Q: The target is lipoprotein NlpC from Amphritea: MTKTIILMLILCLSGCAAQPQRIAQPEVMSAEGAEVRQRLLVQYQEWQGVPYRLGGTDKRGVDCSAFTQLTFREQLGVELPRTTVDQVKQGKQVSLALIKPGDLLFYRSSIKVRHVGIYLGEGQFLHASTSRGVMISELDNPYWVEHFWQARRPDL

The starting design is a 72-residue minibinder: QSIIFKYKRQFKIQKLLDFLEEDDDFSDEQIEEIIKIIKELFKQPKTEEEIEELYEKIKKLIKELKKIIKKQ

Computed backbone of the complex, before any changes:
């Protein structure tokens, strides 16, 4: 009896030898990612508050996919297709856990209503909002969480 | 639940919506009603494994419904 109890106590104590716990590290933005973020912030400074206009392509009014297209052309030297439907086919799909600045975020409020923005890093994205024009929004906003469709990484 | 978990859950819901739209087997009204039910079901999973299990079960059910409709 006593030797059995001692053996069971020894097994319990040795069976849970702690491995060093890995502390979750905050996501660290690469130098390349930081450069893309800075170029996107330049675009935001030039376009912030420009109203939304379906089919719009200039500072009198711009739609979400035109703003994405203009931004990639002007800041990143990449030509995207004009429409959200074609933009969602670009590059490769990426997990939200692995997104980096320049990744496209696609949203869908209904089967026919689509939206696109550009991930900035730090839980933020740059887009032409239908209600507010060109702005920065937060990923953790419940509205955007509820309407998330997918993320894609264009070829840069 | 973390923001990443919520986005992963929403991504699976949206994949099922994409699947519902394929081949025009369902009307837009039917899809909107089905996705409401799917969204309610996706409130239950607590882990990524449970999300994946629910996704696969619902996808199989939709696939069987599509077979029945196509035989009509």
């Amino acid at each position: 009896m006593t030797k059995t109890i001692i053996l069971m106590l020894i097994l319990c104590l040795s069976g849970c030898a702690a491995q060093p716990q890995r502390i979750a590290q905050p996501e660290v933005m690469s130098a390349e990612g930081a450069e893309v973020r800075q170029r996107l912030l330049v675009q935001y400074q030039e376009w912030q508050g420009v109203p939304y206009r379906l089919g719009g392509t200039d500072k009198r009014g711009v739609d979400c996919s035109a703003f994405t297209q203009l931004t990639f052309r002007e800041q990143l030297g990449v030509e995207l297709p004009r429409t959200t439907v074609d933009q969602v086919k670009q590059g490769k799909q990426v997990s939200l856990a692995l997104i980096k600045p320049g990744d496209l975020l696609f949203y869908r409020s209904s089967i026919k209503v689509r939206h696109v923005g550009i991930y900035l890093g730090e839980g933020q994205f740059l887009h032409a909002s239908t209600s507010r024009g060109v702005m920065i929004s937060e990923l953790d906003n419940p509205y955007w969480v509820e309407h998330f469709w997918q993320a894609r990484r264009p070829d840069l | 639940q973390s923001i990443i978990f919520k986005y992963k859950r929403q991504f699976k819901i949206q994949k099922l919506l994409d699947f519902l739209e394929e081949d025009d087997d369902f009307s837009d009204e039917q899809i909107e009603e089905i996705i409401k039910i799917i969204k309610e079901l996706f409130k239950q999973p607590k882990t990524e494994e449970e999300i994946e299990e629910l996704y696969e079960k619902i996808k199989k059910l939709i696939k069987e419904l599509k077979k029945i409709i196509k035989k009509q």

How does it sit on the target?

A: All structures and mutation effects here are computed predictions, not measurements. The binder's first helix makes most of the contacts. Its Y7 lies against target L96, L139, V145 and F148 and hydrogen-bonds to the L139 backbone, with binder I3, I4, Q10 and F11 packing nearby. Farther along, binder Q14, L17, D18 and E21 gather around target R108. From the second helix, D28 and I31 touch target I111.

Q: What does I4L+K6L do in the first helix?

A: The modelled interaction gets stronger, and this becomes the parent sequence. L4 keeps isoleucine's contacts with target L96 and A97, while position 6 still only grazes target V145. Binder Q10 gains a hydrogen bond to the target F148 backbone. Leucine suits helices better than isoleucine, which may help, but neither mutation is tested alone.

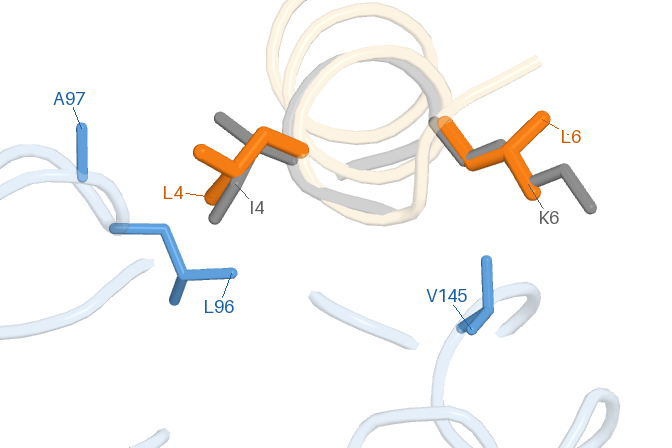
I4L+K6L beside target L96, A97 and V145, with old side chains gray, new ones orange and target residues blue. Dashes in these pictures mark polar contacts in a single prediction; a bond that most other predictions lack is treated as absent in the text.

Q: And I3L+L4I?

A: Predicted binding is about unchanged, so the parent sequence stays. Position 3 keeps target D140 but loses V145, and the restored I4 still meets target L96 and A97. These isomer swaps may each matter little, or they may cancel.

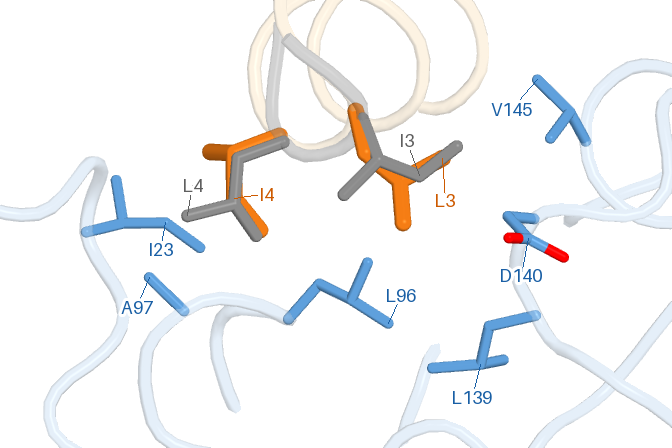
I3L+L4I with target I23, L96, A97, L139, D140 and V145.

Q: What about Y7T+D18Y?

A: Predicted affinity falls sharply, and the binder has no reliable placement. Threonine is probably too short to replace Y7's hydrophobic packing and hydrogen bond. D18 has a salt bridge to target R108 and a hydrogen bond to target W149, and tyrosine removes its charge. Either loss could be responsible.

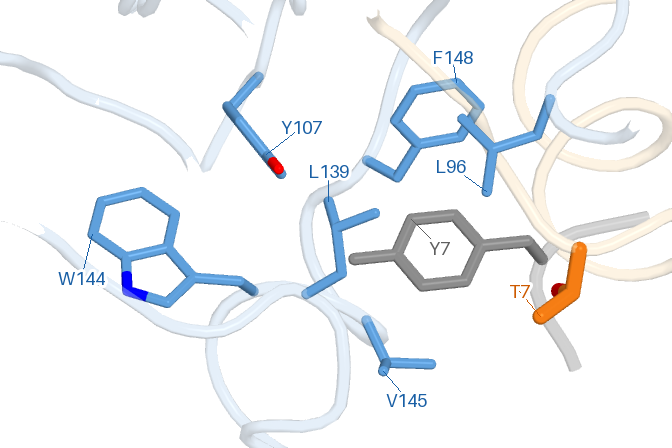
Y7T laid onto the parent's pose, among target L96, Y107, L139, W144, V145 and F148.

Q: How does F11L+D18W fare?

A: It is predicted to destabilize the complex greatly, leaving no trustworthy pose. In the parent sequence, F11 rests on target Q93 and F148. Leucine shrinks that side chain, while another bulky aromatic replaces the acid at 18. This casts suspicion on position 18 without clearing F11L.

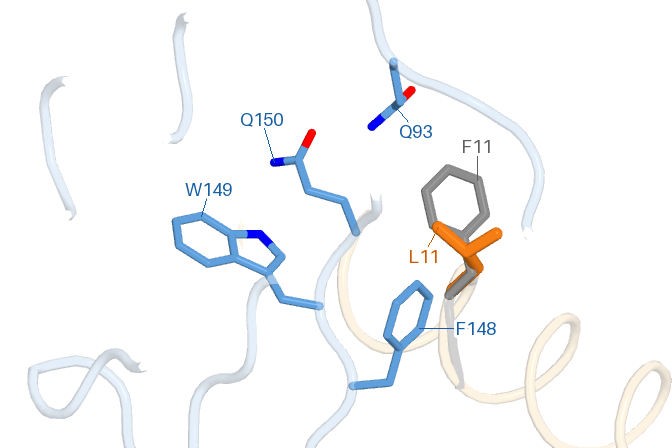
F11L overlaid on the parent's pose, with target Q93, F148, W149 and Q150.

Q: What happens with L4F+D28H?

A: Predicted binding is reduced. F4 keeps target L96 and A97 and also reaches target A24. H28 still touches target I111 but lacks aspartate's salt bridge to target K112, a loss that may outweigh the extra packing.

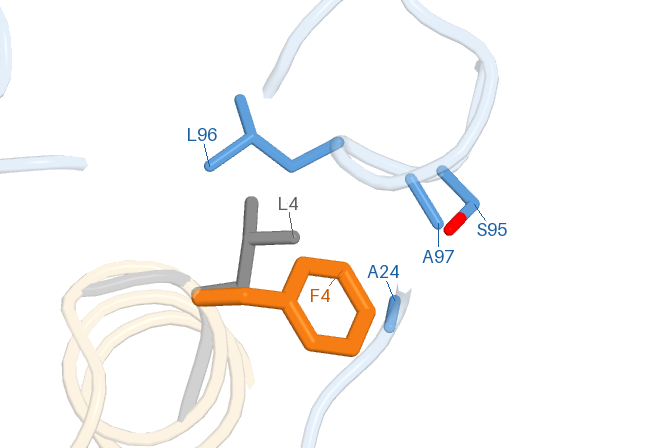
L4F near target A24, S95, L96 and A97, with the old binder laid onto the new pose.

Q: And L4Y+Q14H?

A: The modelled interaction gets weaker. Y4 touches the same residues as leucine. H14 trades glutamine's hydrogen bonds with target R108 for broader packing and a bond to the target F148 backbone. Meanwhile, binder Q10 loses its hold on F148, and binder E21 leaves target I111. The histidine may be competing with Q10.

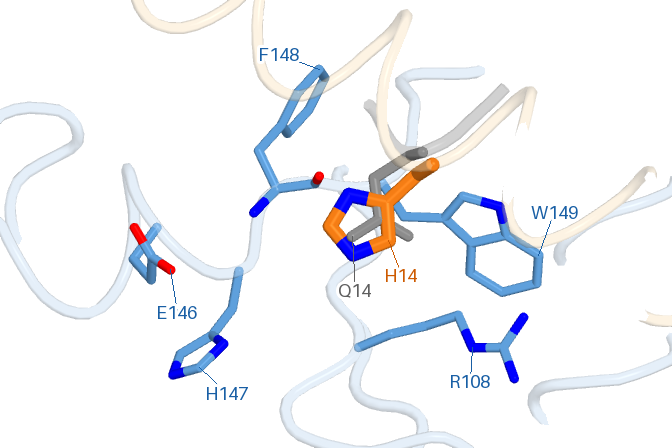
Q14H with target R108, E146, H147, F148 and W149.

Q: What does L6F+D28Y give?

A: Predicted affinity falls. F6, like leucine, only brushes target V145. Y28 lies against target I111 and K112 but cannot form the salt bridge, again suggesting that an acid suits this spot.

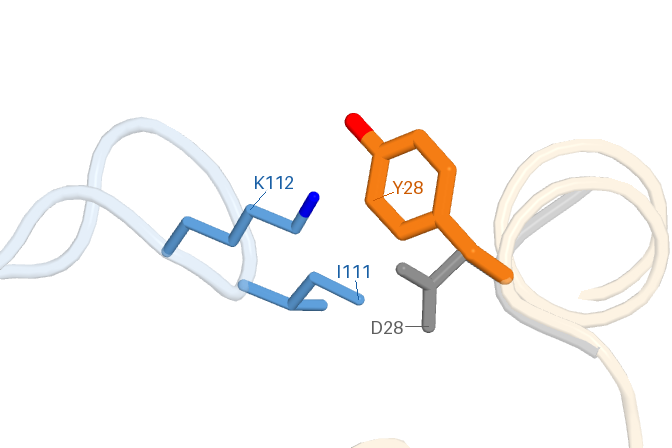
D28Y beside target I111 and K112, with the old binder laid onto the new pose.

Q: How about L4F+I31M?

A: This pair is predicted to destabilize the complex. F4 keeps target L96 but loses A97, while M31 retains target I111. Binder Y7 gains a hydrogen bond to target Y107, but binder L17 and E21 lose their packing and salt bridge with target R108, and binder D28 leaves I111. Every variant with an aromatic at 4 has fared worse, though always alongside another mutation.

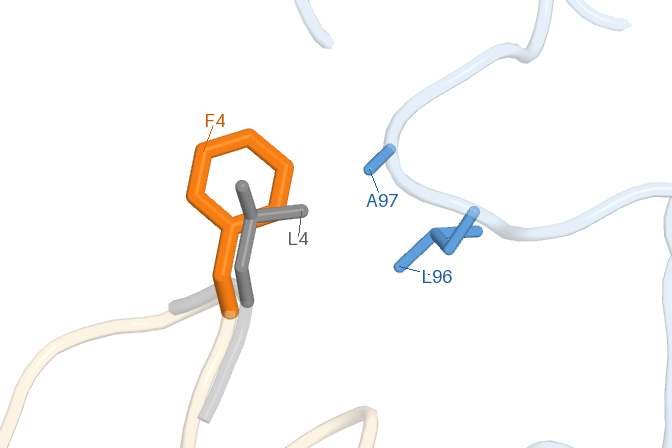
L4F with target L96 and A97.

Q: What follows from I3L+D18E?

A: Predicted binding is improved, and both mutations join the parent sequence. L3 keeps target D140 and exchanges V145 for L139. E18 preserves the hydrogen bond to target W149 but not the salt bridge to R108. Binder Q14 also loses its R108 hydrogen bonds, and binder E21 its contact with target I111. Leucine may fit better, but these contacts do not readily explain the gain.

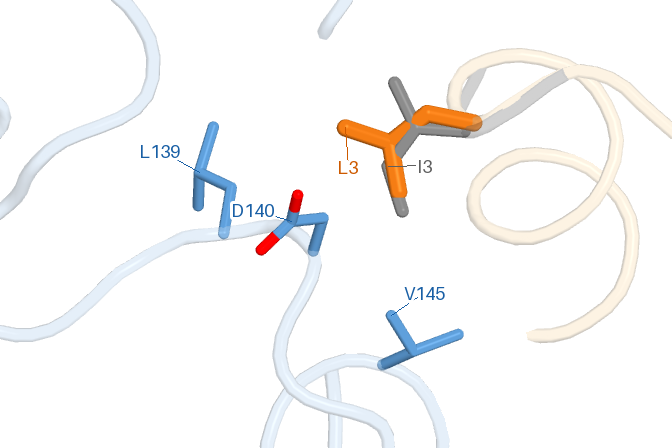
I3L near target L139, D140 and V145, with the old binder laid onto the new pose.

Q: And L3S+K57H?

A: The modelled interaction gets much weaker. S3 hydrogen-bonds to target D140 but gives up target L139, and binder Y7 gains a bond to target Y107. Position 57, in the third helix, has no lasting target contact either way. The new polar bonds plausibly fail to replace leucine's nonpolar packing, although K57H may contribute.

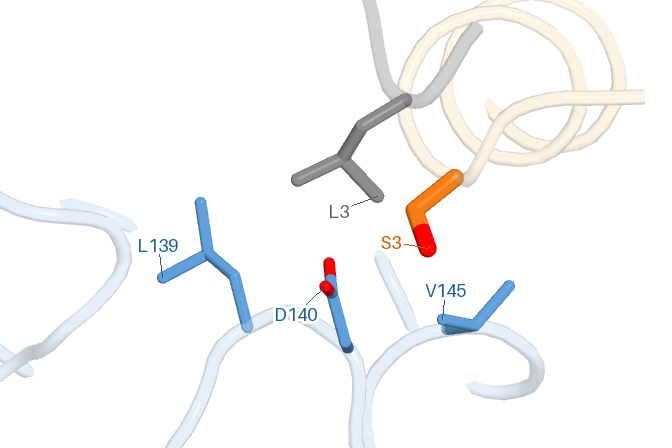
L3S with target L139, D140 and V145.

Q: What is the effect of F11N+P45V?

A: Predicted affinity holds roughly level, and neither mutation is kept. N11 loses packing against target Q93 and Q150, retains F148 and adds a hydrogen bond to the target W149 backbone, which may compensate. Loop position 45 has no steady contact before or after. An aromatic at 11 thus appears dispensable.

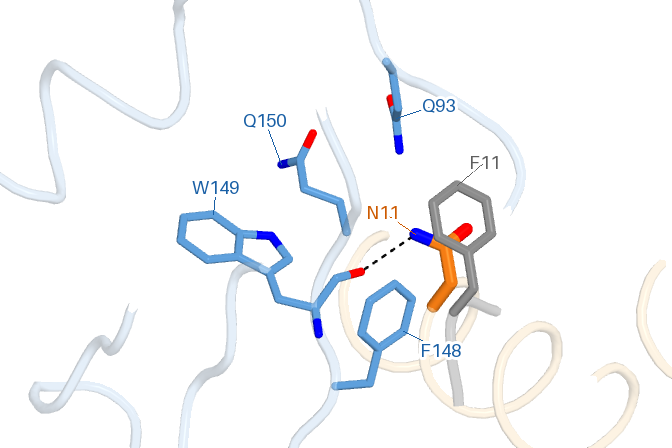
F11N with target Q93, F148, W149 and Q150.

Q: What about K46Y+E50L?

A: Predicted binding is greatly reduced, with no dependable placement of the binder. Neither loop residue K46 nor third-helix E50 steadily touches the target in the parent sequence, so contacts offer no explanation. Replacing two charges with hydrophobic groups might disturb the binder's own fold.

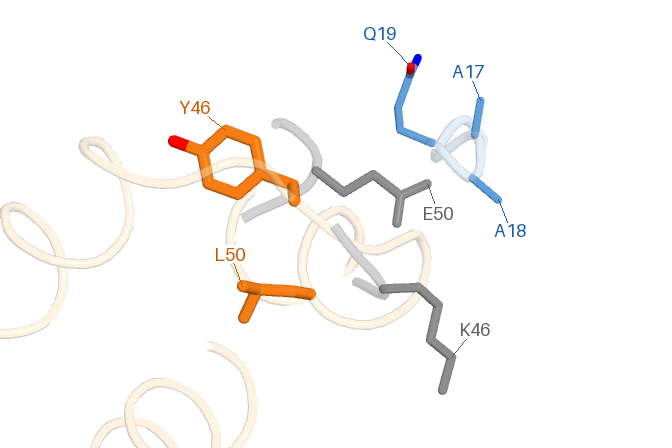
K46Y+E50L laid onto the parent's pose, with target A17, A18 and Q19.

Q: How does F11L+L17R turn out?

A: Predicted affinity falls steeply. L11 only skims target Q93 and W149, where phenylalanine packs against Q93, F148 and Q150. L17 rests on target R108, whereas R17 touches target S110 and brings a like charge close to R108. Repulsion and poorer packing probably outweigh new hydrogen bonds from binder Q14 and E32 to the target backbone.

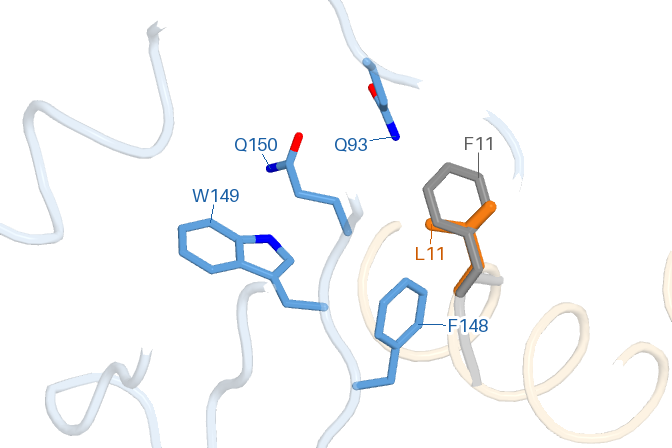
F11L beside target Q93, F148, W149 and Q150.

Q: And E48D+L65Y, in the third helix?

A: The modelled interaction is about as strong as before, so the parent sequence stands. The shorter D48 loses a salt bridge to target R22, which seems to matter little. Neither side chain at 65 consistently meets the target.

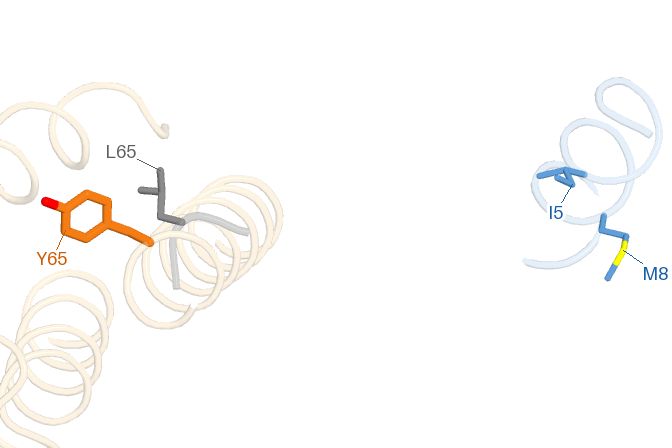
L65Y with target I5 and M8.

Q: What does T47R+L54V do?

A: It is predicted to destabilize the complex. Neither position makes a steady target contact before or after, so the cause is unclear. Valine's smaller size and lower helix preference could unsettle the third helix.

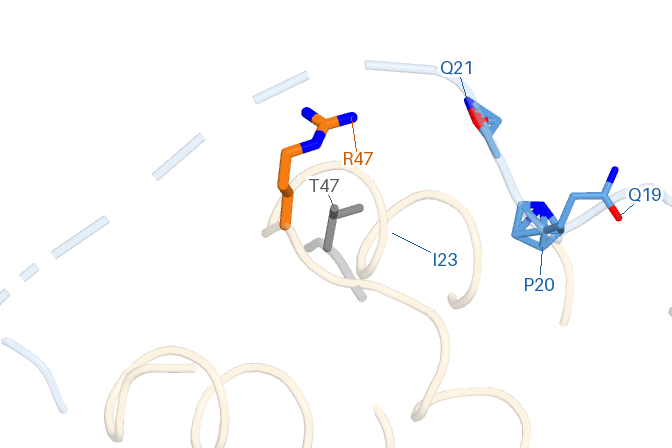
T47R with target Q19, P20, Q21 and I23.

Q: What about the loop mutations F26M+K46R?

A: Predicted binding is essentially unchanged, and they are not carried forward. The pose shifts, but neither position engages the target steadily in either design. Arginine preserves the charge at 46, which may make it easy to accommodate.

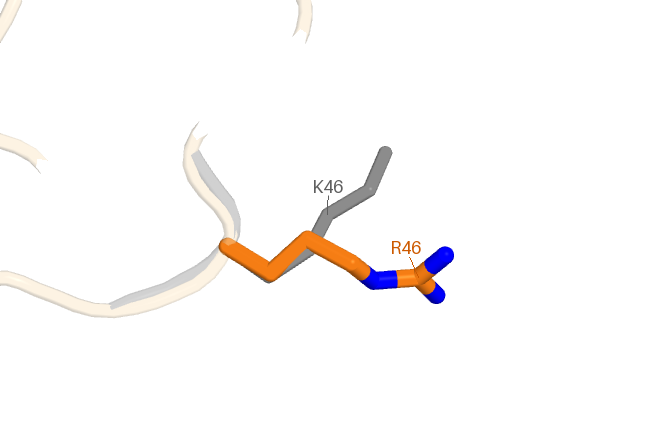
K46R with the old binder laid onto the new pose and no target residue near enough to draw.

Q: And Q14A+L17M?

A: Predicted affinity rises, making this the parent sequence. Q14 has already lost its hydrogen bonds to target R108, and alanine keeps the remaining contact with target W149 while favoring a helix. M17, flexible and uncharged, lies against R108 as leucine does. Binder E21 regains target I111. A closer fit is plausible, but the credit cannot be divided.

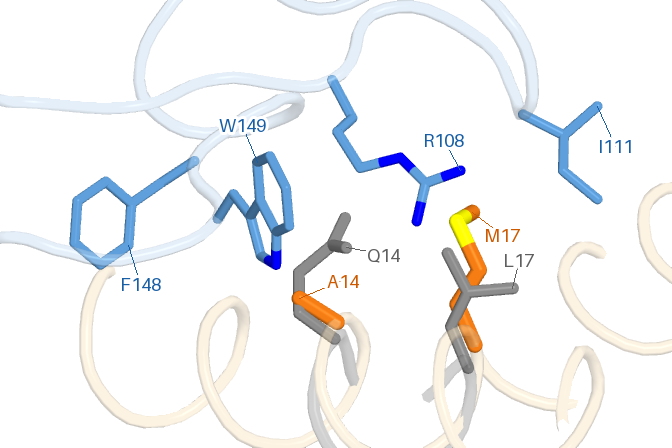
Q14A+L17M with target R108, I111, F148 and W149.

Q: Which design is best overall?

A: The one carrying I3L+L17M together with I4L+K6L+Q14A+D18E. Its predicted binding is much improved over the start, and its interface is modelled with confidence.

Its sequence is: QSLLFLYKRQFKIAKLMEFLEEDDDFSDEQIEEIIKIIKELFKQPKTEEEIEELYEKIKKLIKELKKIIKKQ

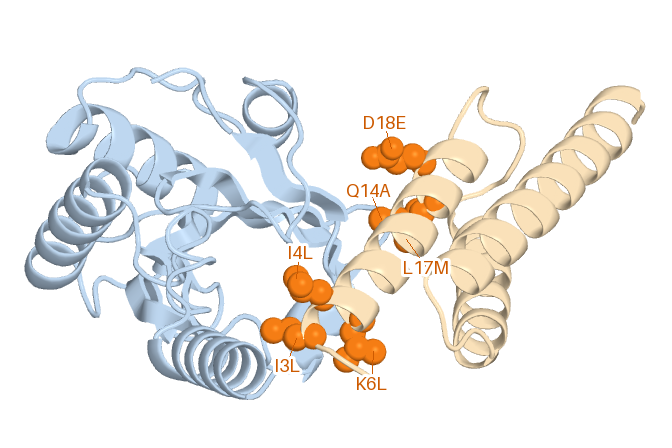
The final complex, with the target pale blue, the binder pale orange and side chains that differ from the start as orange spheres.

Q: What does this target want from a binder?

A: The predictions favor a helix with Y7 against target L96, L139, V145 and F148, hydrogen-bonded to the L139 backbone and supported by aliphatic side chains at 3 and 4. Binder Q10 bonds to the target E146 backbone, and position 11 accepts either phenylalanine's packing or asparagine's hydrogen bond.

Around target R108 and W149, the favored combination is a small residue at 14, an uncharged hydrophobic one at 17, and glutamates at 18 and 21, bonding to W149 and R108 respectively. In the second helix, I31 covers target I111 and an acid at 28 pairs with target K112.

Since the mutations come in pairs, the warnings are inferences. The predictions argue against serine at 3, a shortened side chain at 7, leucine at 11, histidine at 14, a positive charge at 17, and aromatic rings at 4, 18 or 28. They also urge care with the third helix and the loop before it, where mutations can reduce predicted binding even at positions with no steady target contact.